# Antibody recognition of an Lrp/AsnC ligand-binding domain

The target was an Lrp/AsnC ligand binding domain-containing protein from Rhodobacterales, and the binder was an antibody Fv, a paired VH and VL.

Target sequence: MSTCVFIQIRCKPGSTYKVAEDIALREIHSELYSTSGEFDLLMKLYIPAGEDVGKFINENLLVIADIERSLTTMTFKVF

Starting binder sequence: VH: EVQLVESGGGLIQPGGSLRLSCAASGLTISYHYMSWVRQAPGKGLEWVSVIDLDGNTYYADSVKGRFTISRDNSKNTLYLQMNSLRAEDTAVYYCARGGKAFDSWGQGTLVTVSS VL: DIQMTQSPSSLSASVGDRVTITCQASQDIEKKLNWYQQKPGKAPKLLIYDASNLYTGVPSRFSGSGSGTDFTFTISSLQPEDIATYYCQQSEDEPYTFGQGTRLEIK

Co-folded model of the target and the binder:
């Protein structure tokens, strides 16, 4: 069973749309939104069961140079 | 450094079968959409098949029912089982990362289908 | 299937020239078009995705534009290392078809 994960992403100033396009190229997200506030993007994705969430994110997301920081929120239950 | 290395190509008669392998390093096969793309000698590129993150498989009409894409995550290896081969299947077969845009490619392996 | 038609099929240009290659889709593909470079004996490399987005590490002399059915790939100042065959490819609908290719040579 896949694990639902939310990731908030802070981008270098002026790079948000470029980062969003790079994320879309990688075909990993189910939803991706631009947001106001402390972060610039909110991503929802499903990670296949048994996969290392940190390694998956490192390999697919954190290789993108214009990402300054990210915050990963694991989920446990759908209501 | 991402490296994709195809193997298993060769000369085969029409109606025969081959299995291609693509050994990956620098990436985890199961974390990406992975595709096969082929190129007939002197011709352009043709998408063949893709496997998604969940293991669902999709095929071009020209190979549907004859080719099967699969992966072995413990060996970090992608496969293409090719059955009922035809002369039109003669091509260099590339393993590529991606489903819709292909941003890493192997060197290719040549499959020749000839009497 | 969506057919992709490239023009021209081949061309020669001098170092420093502006080079333009066009690609036409048989139906509306929005901006879902990619460009690849393939040097002789080598695998293709992704240059441009979604019509105009430059892939990481690709020199800025390469660019793309267009939407719908008509797309353009441009090299602003041709370099000797740009000798290759260039392919467009649509990513709107399976099968993700490629153009026939454009062979670029240096005079």
């Amino acid at each position: 069973m896949s694990t639902c994960v939310f990731i908030q992403i802070r981008c270098k100033p002026g790079s948000t749309y470029k980062v969003a396009e790079d994320i879309a190229l990688r075909e990993i997200h189910s939803e991706l939104y631009s947001t106001s506030g402390e972060f610039d993007l909110l991503m929802k994705l499903y990670i296949p069961a048994g996969e290392d969430v940190g390694k998956f994110i490192n390999e697919n997301l954190l290789v993108i140079a214009d990402i300054e920081r990210s915050l990963t929120t694991m989920t446990f239950k759908v209501f | 450094e991402v490296q994709l290395v195809e193997s298993g190509g060769g000369l085969i008669q029409p109606g025969g079968s081959l299995r291609l392998s693509c050994a990956a390093s620098g990436l985890t096969i199961s974390y990406h959409y992975m595709s096969w793309v082929r190129q007939a000698p002197g011709k352009g590129l043709e998408w063949v098949s893709v496997i998604d993150l969940d293991g669902n498989t999709y095929y071009a009409d020209s190979v549907k029912g004859r080719f099967t894409i699969s992966r072995d995550n413990s060996k970090n290896t992608l496969y293409l089982q090719m059955n009922s081969l035809r002369a039109e299947d003669t091509a260099v077969y590339y393993c590529a990362r991606g489903g819709k845009a292909f941003d890493s490619w192997g060197q290719g392996t040549l499959v020749t289908v000839s009497s | 299937d969506i057919q992709m038609t490239q023009s021209p099929s081949s061309l020669s240009a001098s170092v420093g020239d502006r080079v333009t290659i066009t690609c036409q889709a048989s139906q509306d593909i929005e901006k879902k078009l990619n460009w690849y470079q393939q040097k002789p004996g080598k695998a293709p490399k992704l240059l441009i995705y979604d019509a105009s987005n430059l892939y990481t590490g690709v020199p800025s002399r390469f660019s793309g534009s267009g939407s719908g059915t008509d797309f353009t790939f441009t090299i602003s100042s041709l370099q000797p290392e740009d000798i290759a065959t260039y392919y467009c490819q649509q990513s709107e609908d399976e099968p993700y078809t490629f153009g026939q290719g454009t062979r670029l040579e240096i005079k």

Residues were numbered sequentially along each chain as shown, not by an antibody numbering scheme. The prefixes H: and L: mark the binder's heavy and light chains; residues without a prefix are called target residues. All structures and outcomes described here were computed: they are model predictions, and no affinity was measured.

## The site and the starting interface

The antibody was modelled against two helical stretches of the target and the loops beside them. One stretch offered Lys18, Glu21, Asp22, Ala24, Leu25 and Arg26, running into a loop with Glu27 and Ile28. The other offered Lys55, Phe56, Glu59 and Asn60, with Glu51 and Asp52 in a nearby loop. The surface was thus rich in acidic side chains, with a few basic ones and small nonpolar patches at Leu25 and Phe56.

In the starting model, CDR-H1 covered the second stretch. H:Thr28 and H:His32 hydrogen-bonded to target Glu59, and H:Tyr31 lay against target Glu51, Lys55, Phe56 and Glu59. CDR-H3 reached target Glu27 through backbone hydrogen bonds from H:Gly99 and H:Lys100, while H:Arg97 sat near target Arg26, a pairing of like charges. The light chain met target Lys18, Glu21 and Leu25 through CDR-L2 and the adjoining L:Tyr49. This design was the first baseline.

## CDR-H1 and its heavy-chain neighbours

The first mutant carried two CDR-H1 replacements, H:p.Tyr31Lys and H:p.Tyr33Asn. H:Tyr31 had packed against target Glu51, Lys55, Phe56 and Glu59, with a side-chain hydrogen bond to Glu51 and a backbone one to Asn60; H:Tyr33 had packed on target Glu27. Together the replacements were predicted to be harmless, and the baseline was kept. H:Lys31 formed a salt bridge with target Glu59 and H:Asn33 a hydrogen bond with target Glu27, but the pose shifted and the hydrogen bonds from H:Thr28 and H:Ser30 were lost. The new polar contacts may have roughly offset what disappeared.

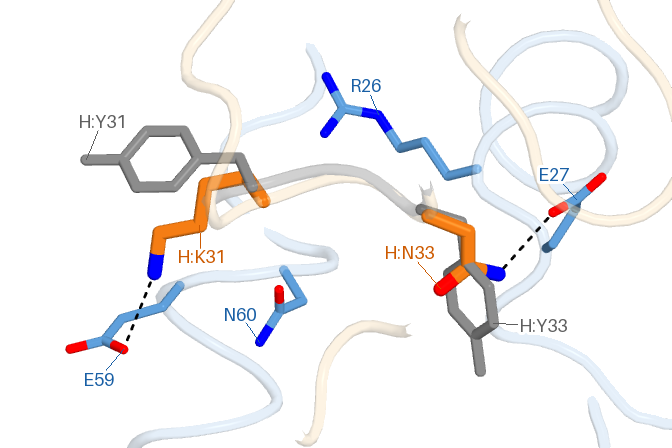
Close-up of H:p.Tyr31Lys and H:p.Tyr33Asn near target Arg26, Glu27, Glu59 and Asn60, with the old side chains in gray, the new ones in orange and the target's residues in blue. Only one of the repeated predictions is pictured each time, with dashes for its possible hydrogen bonds; some don't hold up in repeat predictions, and the text doesn't count them.

The next mutant tested H:p.Lys100Arg in CDR-H3. H:Lys100 had packed on target Glu27 and hydrogen-bonded to it through its backbone. By the model, this mutant was neither more nor less likely to bind, so the baseline stood. H:Arg100 kept both contacts and added a side-chain hydrogen bond to the backbone of target Ala24. Both residues are long and positively charged, which probably explains why they were interchangeable beside an acidic partner.

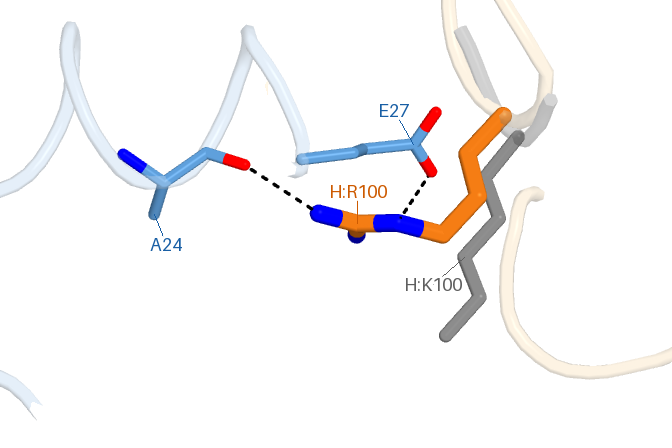
Close-up of H:p.Lys100Arg near target Ala24 and Glu27.

A double mutant then combined H:p.His32Asn in CDR-H1 with H:p.Leu53Lys in CDR-H2. H:His32 had hydrogen-bonded to target Glu59 and Asn60 and packed on Glu59, whereas H:Leu53 had made only slight contact with target Glu27, Pro48 and Phe56. The predicted effect was negative, and the baseline was unchanged. The model could not place this mutant reliably, so its new contacts cannot be read, nor can the harm be assigned to either replacement.

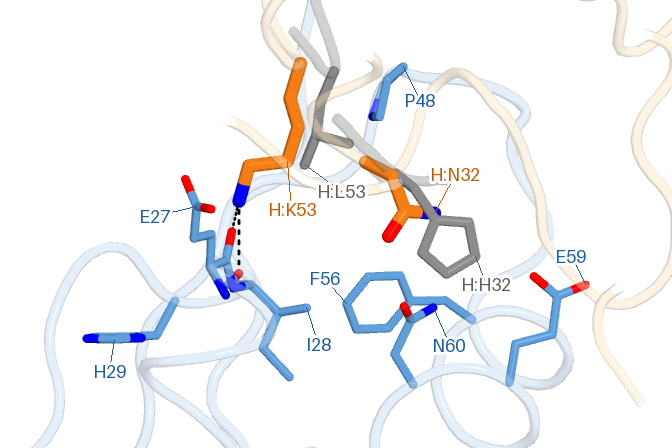
Close-up of H:p.Leu53Lys and H:p.His32Asn near target Glu27, Ile28, His29, Pro48, Phe56, Glu59 and Asn60.

Position 31 was revisited in a mutant pairing H:p.Tyr31Phe with H:p.Ile29Val. H:Tyr31 still had the contacts described above, including the side-chain hydrogen bond to target Glu51; H:Ile29 had no steady contact with the target. This mutant ranked higher and became the new baseline, carrying H:Val29 and H:Phe31. H:Phe31 kept the packing on all four target residues and the backbone hydrogen bond to Asn60, losing only the bond to Glu51. The aromatic ring, rather than the hydroxyl, may be what mattered at position 31, although H:Val29, still without steady contact, could have contributed.

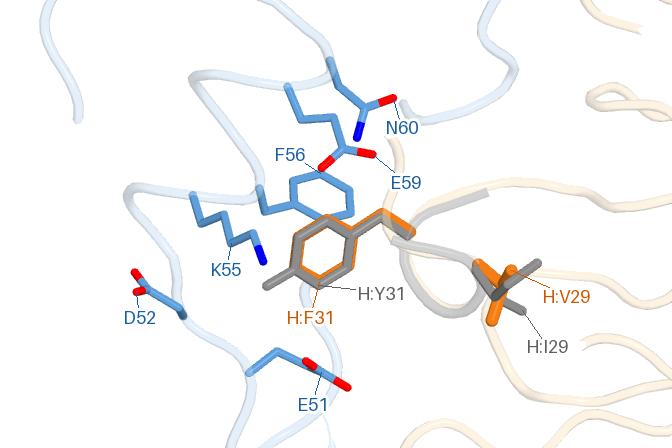
Close-up of H:p.Tyr31Phe and H:p.Ile29Val near target Glu51, Asp52, Lys55, Phe56, Glu59 and Asn60.

## The light-chain side, around target Leu25 and Glu21

The following mutant joined H:p.Asp103Ala, at the end of CDR-H3, to L:p.Tyr55Leu in CDR-L2. H:Asp103 had grazed target Leu25, and L:Tyr55 had packed on the same residue. The pair was predicted to be harmful, and the baseline stayed. L:Leu55 still packed on target Leu25, while H:Ala103 had no steady contact. H:Ala101 gained a backbone hydrogen bond to target Glu27, but H:His32 lost its packing and hydrogen bond to Glu59. That distant loss may have contributed; the two replacements were not separated.

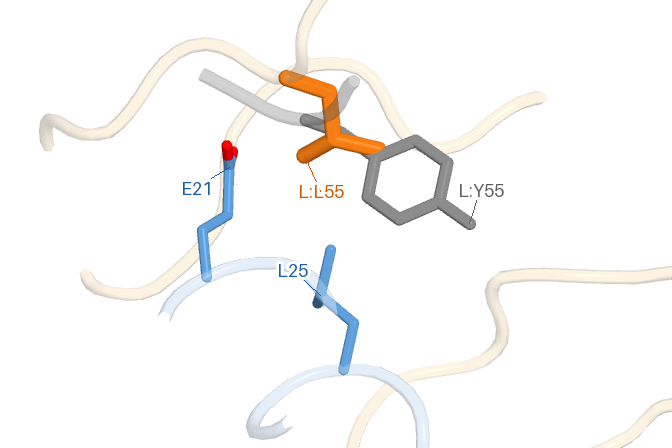
Close-up of L:p.Tyr55Leu near target Glu21 and Leu25.

In CDR-L2, the single replacement L:p.Asp50His changed a residue that had made no steady contact with the target. The mutant ranked higher than the baseline and took its place. L:His50 packed on target Glu21 and Ala24 and hydrogen-bonded to Glu21. Removing a negative charge from the neighbourhood of an acidic residue, and supplying a polar ring instead, plausibly suited this spot.

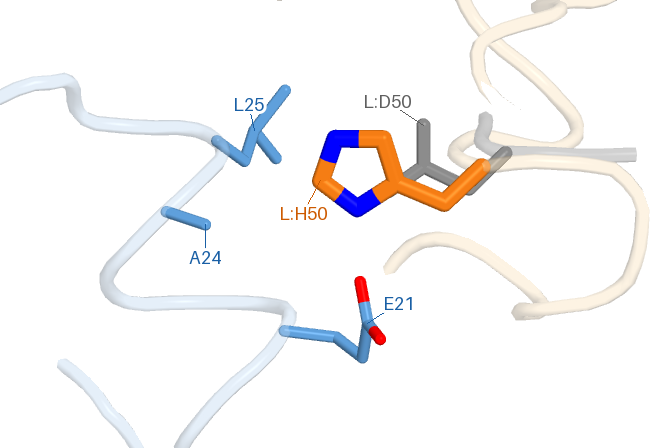
Close-up of L:p.Asp50His near target Glu21, Ala24 and Leu25.

L:p.Leu54Val trimmed a nearby side chain that, in the current baseline, only brushed target Lys18. It was predicted to be harmless and was not carried forward. L:Val54 had the same slight contact, as might be expected when one nonpolar residue replaces another at the margin of the interface.

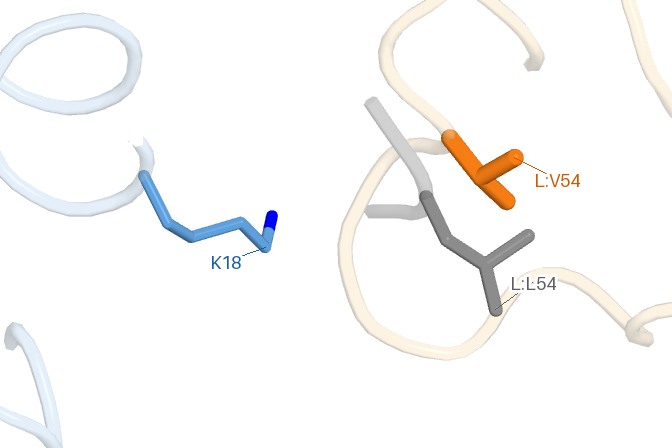
Close-up of L:p.Leu54Val near target Lys18.

## CDR-H3 at target Glu27

H:p.Gly99Asn gave a side chain to a position that had offered target Glu27 only a backbone hydrogen bond. By the model, the mutant was more likely to bind, and H:Asn99 entered the baseline. Its side chain now hydrogen-bonded to target Glu27 and packed on it, in place of the backbone bond. Elsewhere, H:Ala101 came to pack on target Leu25 and L:Asn53 on Lys18, while L:Tyr55 lost its packing on Leu25. A polar, uncharged side chain facing a glutamate is a reasonable explanation for the gain.

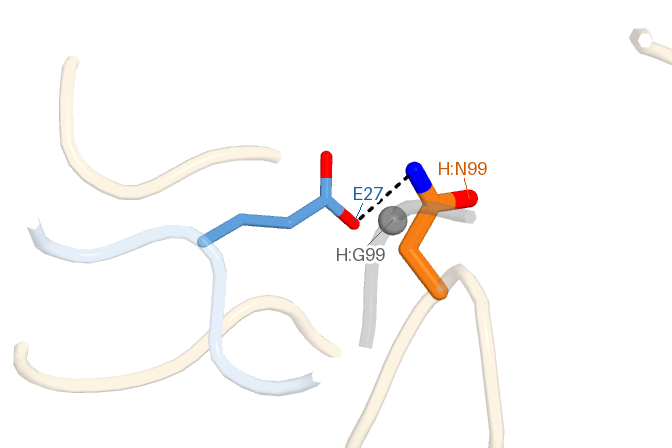
Close-up of H:p.Gly99Asn near target Glu27.

The same position was then changed again, by H:p.Asn99Phe, which put a large aromatic residue where H:Asn99 had packed on and hydrogen-bonded to target Glu27. This mutant ranked lower, and H:Asn99 was retained. Only a backbone hydrogen bond to Glu27 remained at position 99. There were new contacts elsewhere, including H:Leu53 on target Pro48 and L:Leu46 on Leu25, but H:Phe31 lost its backbone bond to Asn60 and H:Ala101 its packing on Leu25. Phenylalanine's side chain cannot hydrogen-bond to the glutamate, which may account for part of the decline.

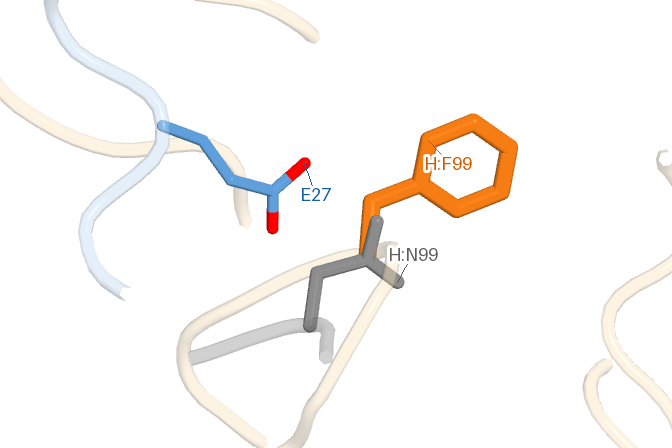
Close-up of H:p.Asn99Phe near target Glu27.

## CDR-H1 at target Glu59, Glu27 and Lys55

H:p.His32Lys placed a positive charge where H:His32 had hydrogen-bonded to target Glu59 and Asn60 and packed on Glu59. The predicted effect was strongly negative, and the baseline held. H:Lys32 did form a salt bridge with target Glu59 and packed on Asn60, but the histidine's hydrogen bonds were gone, as was the backbone bond from H:Phe31 to Asn60. The charge pairing apparently did not compensate for these losses, though the contacts alone do not fully explain so large a drop.

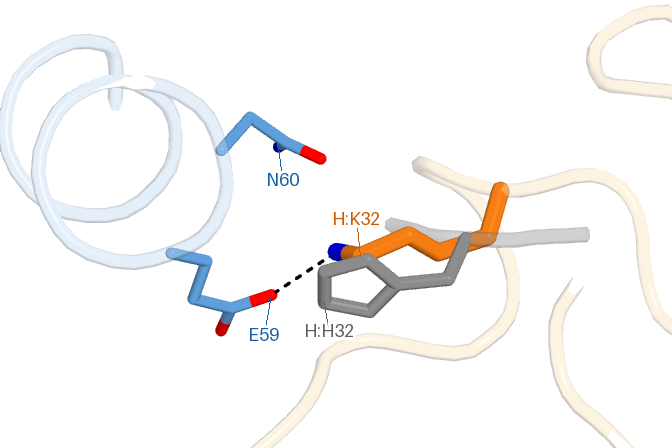
Close-up of H:p.His32Lys near target Glu59 and Asn60.

One residue along, H:p.Tyr33Met replaced an aromatic side chain that had packed on target Glu27. The replacement was predicted to be helpful, so H:Met33 joined the baseline. It packed on the same glutamate, and no other contact changed. The contacts therefore do not explain the improvement; they show only that an aromatic ring was not required here.

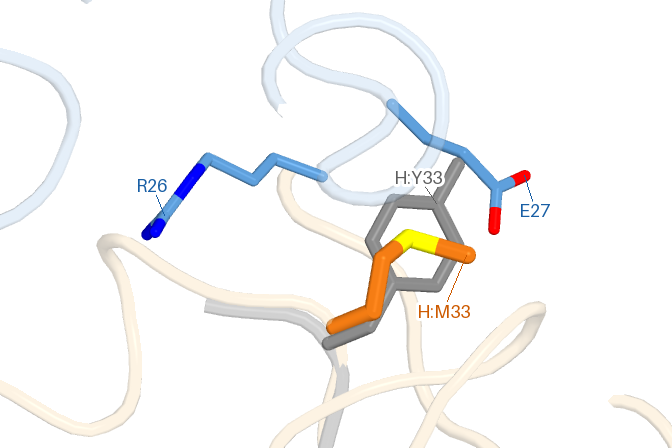
Close-up of H:p.Tyr33Met near target Arg26 and Glu27.

At the start of the loop, H:p.Thr28Leu replaced a residue whose side chain hydrogen-bonded to target Lys55 and Glu59 and whose backbone also bonded to Glu59. The mutant was less likely to bind, by the model, and was set aside. H:Leu28 kept the backbone bond and packed on Lys55, but a nonpolar side chain cannot replace the threonine's hydrogen bonds, a likely reason for the decline.

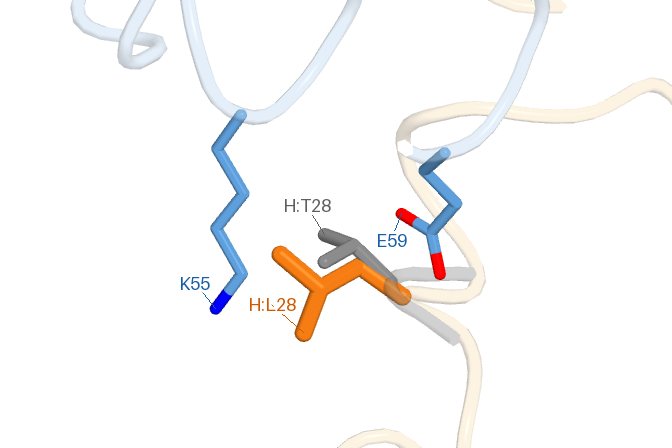
Close-up of H:p.Thr28Leu near target Lys55 and Glu59.

H:p.Phe31Lys brought lysine back to position 31, this time alone and in the newer baseline. H:Phe31 had packed on target Glu51, Lys55, Phe56 and Glu59 and held Asn60 through its backbone. The replacement was predicted to be severely harmful, and H:Phe31 was kept. No reliable pose emerged, so the new contacts are unknown. Loss of the aromatic ring is a plausible cause. The earlier, harmless lysine had arrived with H:Asn33, in a different background and a shifted pose, so the two results are not directly comparable.

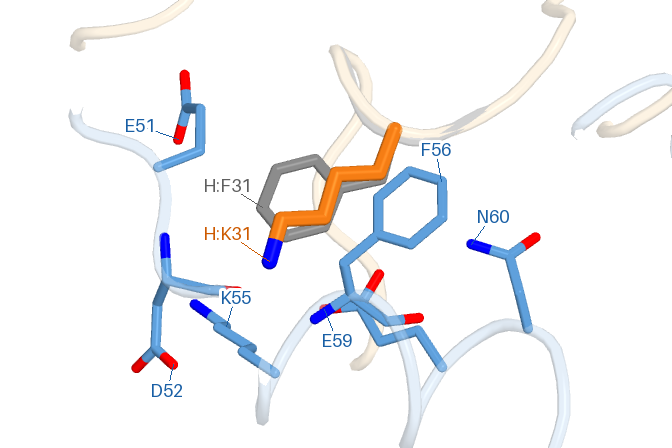
Close-up of H:p.Phe31Lys near target Glu51, Asp52, Lys55, Phe56, Glu59 and Asn60.

## CDR-L2 at target Lys18 and Glu21

L:p.Leu54Ser exchanged the nonpolar side chain that grazed target Lys18 for a small polar one. Its predicted rank was essentially level with the baseline, which did not change. L:Ser54 made a backbone hydrogen bond to Lys18. Since this bond did not depend on the side chain, and the valine had also been tolerated, the identity of residue 54 seemed to matter little.

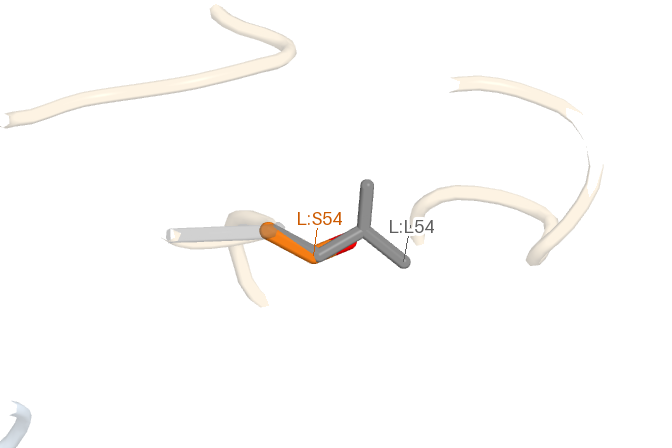
Close-up of L:p.Leu54Ser, with no target residue close enough to be drawn.

A further double mutant combined H:p.Ala101Ser in CDR-H3 with L:p.His50Asn. H:Ala101 had packed on target Leu25, and L:His50 had packed on and hydrogen-bonded to Glu21. The mutant ranked far lower, leaving the baseline intact. H:Ser101 still packed on Leu25, and H:Ser30 gained a hydrogen bond to Glu51, but L:Asn50 scarcely met Glu21. The weakened contact at Glu21 is the likelier explanation, although the two replacements were never tested apart.

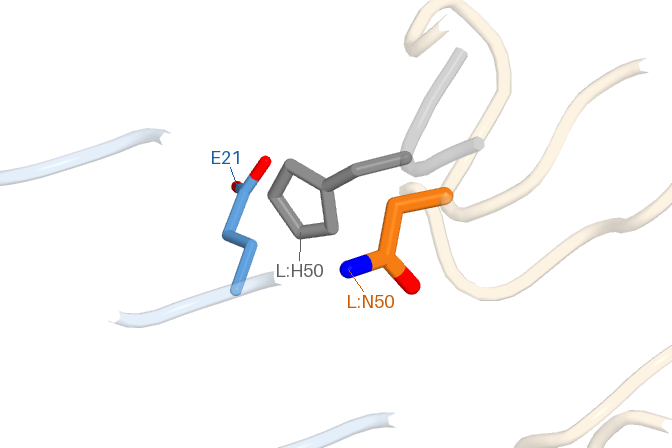
Close-up of L:p.His50Asn near target Glu21.

In L:p.Asn53Asp, a neutral side chain became acidic. L:Asn53 had packed on target Lys18 and hydrogen-bonded to Glu21. The replacement was predicted to be harmful, and L:Asn53 remained in the baseline. L:Asp53 still packed on Lys18 but lost the hydrogen bond to Glu21, probably because two negatively charged side chains repel each other.

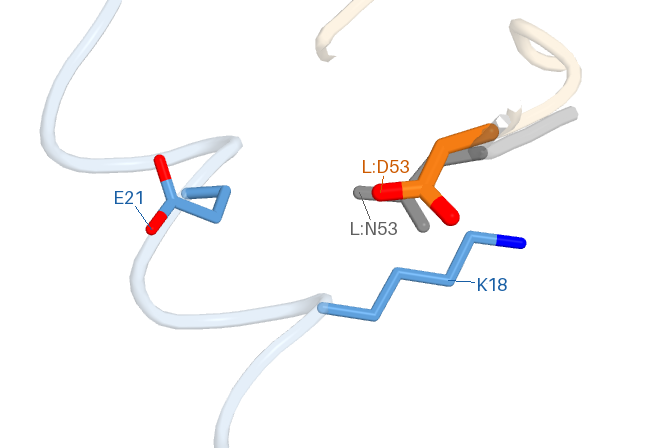
Close-up of L:p.Asn53Asp near target Lys18 and Glu21.

## The best design

The overall best design was the baseline reached with H:p.Tyr33Met. It differed from the start by H:p.Ile29Val, H:p.Tyr31Phe, H:p.Tyr33Met, H:p.Gly99Asn and L:p.Asp50His, and it ranked far above the start in the predictions.

Best binder sequence: VH: EVQLVESGGGLIQPGGSLRLSCAASGLTVSFHMMSWVRQAPGKGLEWVSVIDLDGNTYYADSVKGRFTISRDNSKNTLYLQMNSLRAEDTAVYYCARGNKAFDSWGQGTLVTVSS VL: DIQMTQSPSSLSASVGDRVTITCQASQDIEKKLNWYQQKPGKAPKLLIYHASNLYTGVPSRFSGSGSGTDFTFTISSLQPEDIATYYCQQSEDEPYTFGQGTRLEIK

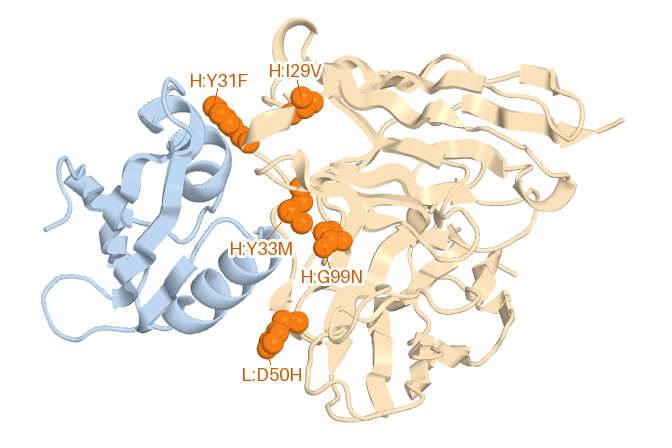
The whole final complex, with the target in pale blue, the binder in pale orange and the side chains that differ from the start as orange spheres.

## What this target wants from a binder

The predictions favored a CDR-H1 that combined an aromatic residue with hydrogen-bonding ones. At H:31, phenylalanine or tyrosine covered target Phe56 and its neighbours, with phenylalanine ranking higher when paired with H:Val29; lysine alone was strongly disfavored. H:Thr28 and H:His32 served target Glu59 through hydrogen bonds. Leucine at 28 and lysine at 32 ranked lower, as did asparagine at 32, though only alongside H:Lys53. At H:33, methionine ranked above tyrosine, for reasons the contacts did not reveal.

Opposite target Glu27, CDR-H3 was favored with asparagine at H:99, ahead of glycine and phenylalanine, and with a long basic residue, lysine or arginine, at H:100. In CDR-L2, target Glu21 was best met by neutral or polar partners: histidine at L:50 rather than aspartate, and asparagine rather than aspartate at L:53. Asparagine at L:50 fared badly, but only together with H:Ser101. Position L:54 accepted leucine, valine or serine. The costs of changing H:103 and L:55 remained entangled.

Two cautions follow. Added acidic side chains near Glu21 were disfavored, as expected from charge. Yet an acidic surface did not make every added lysine useful: at H:32, a salt bridge with Glu59 was no substitute for the histidine's contacts. For this site, the predictions favored keeping well-matched packing and hydrogen bonds over adding charge for its own sake.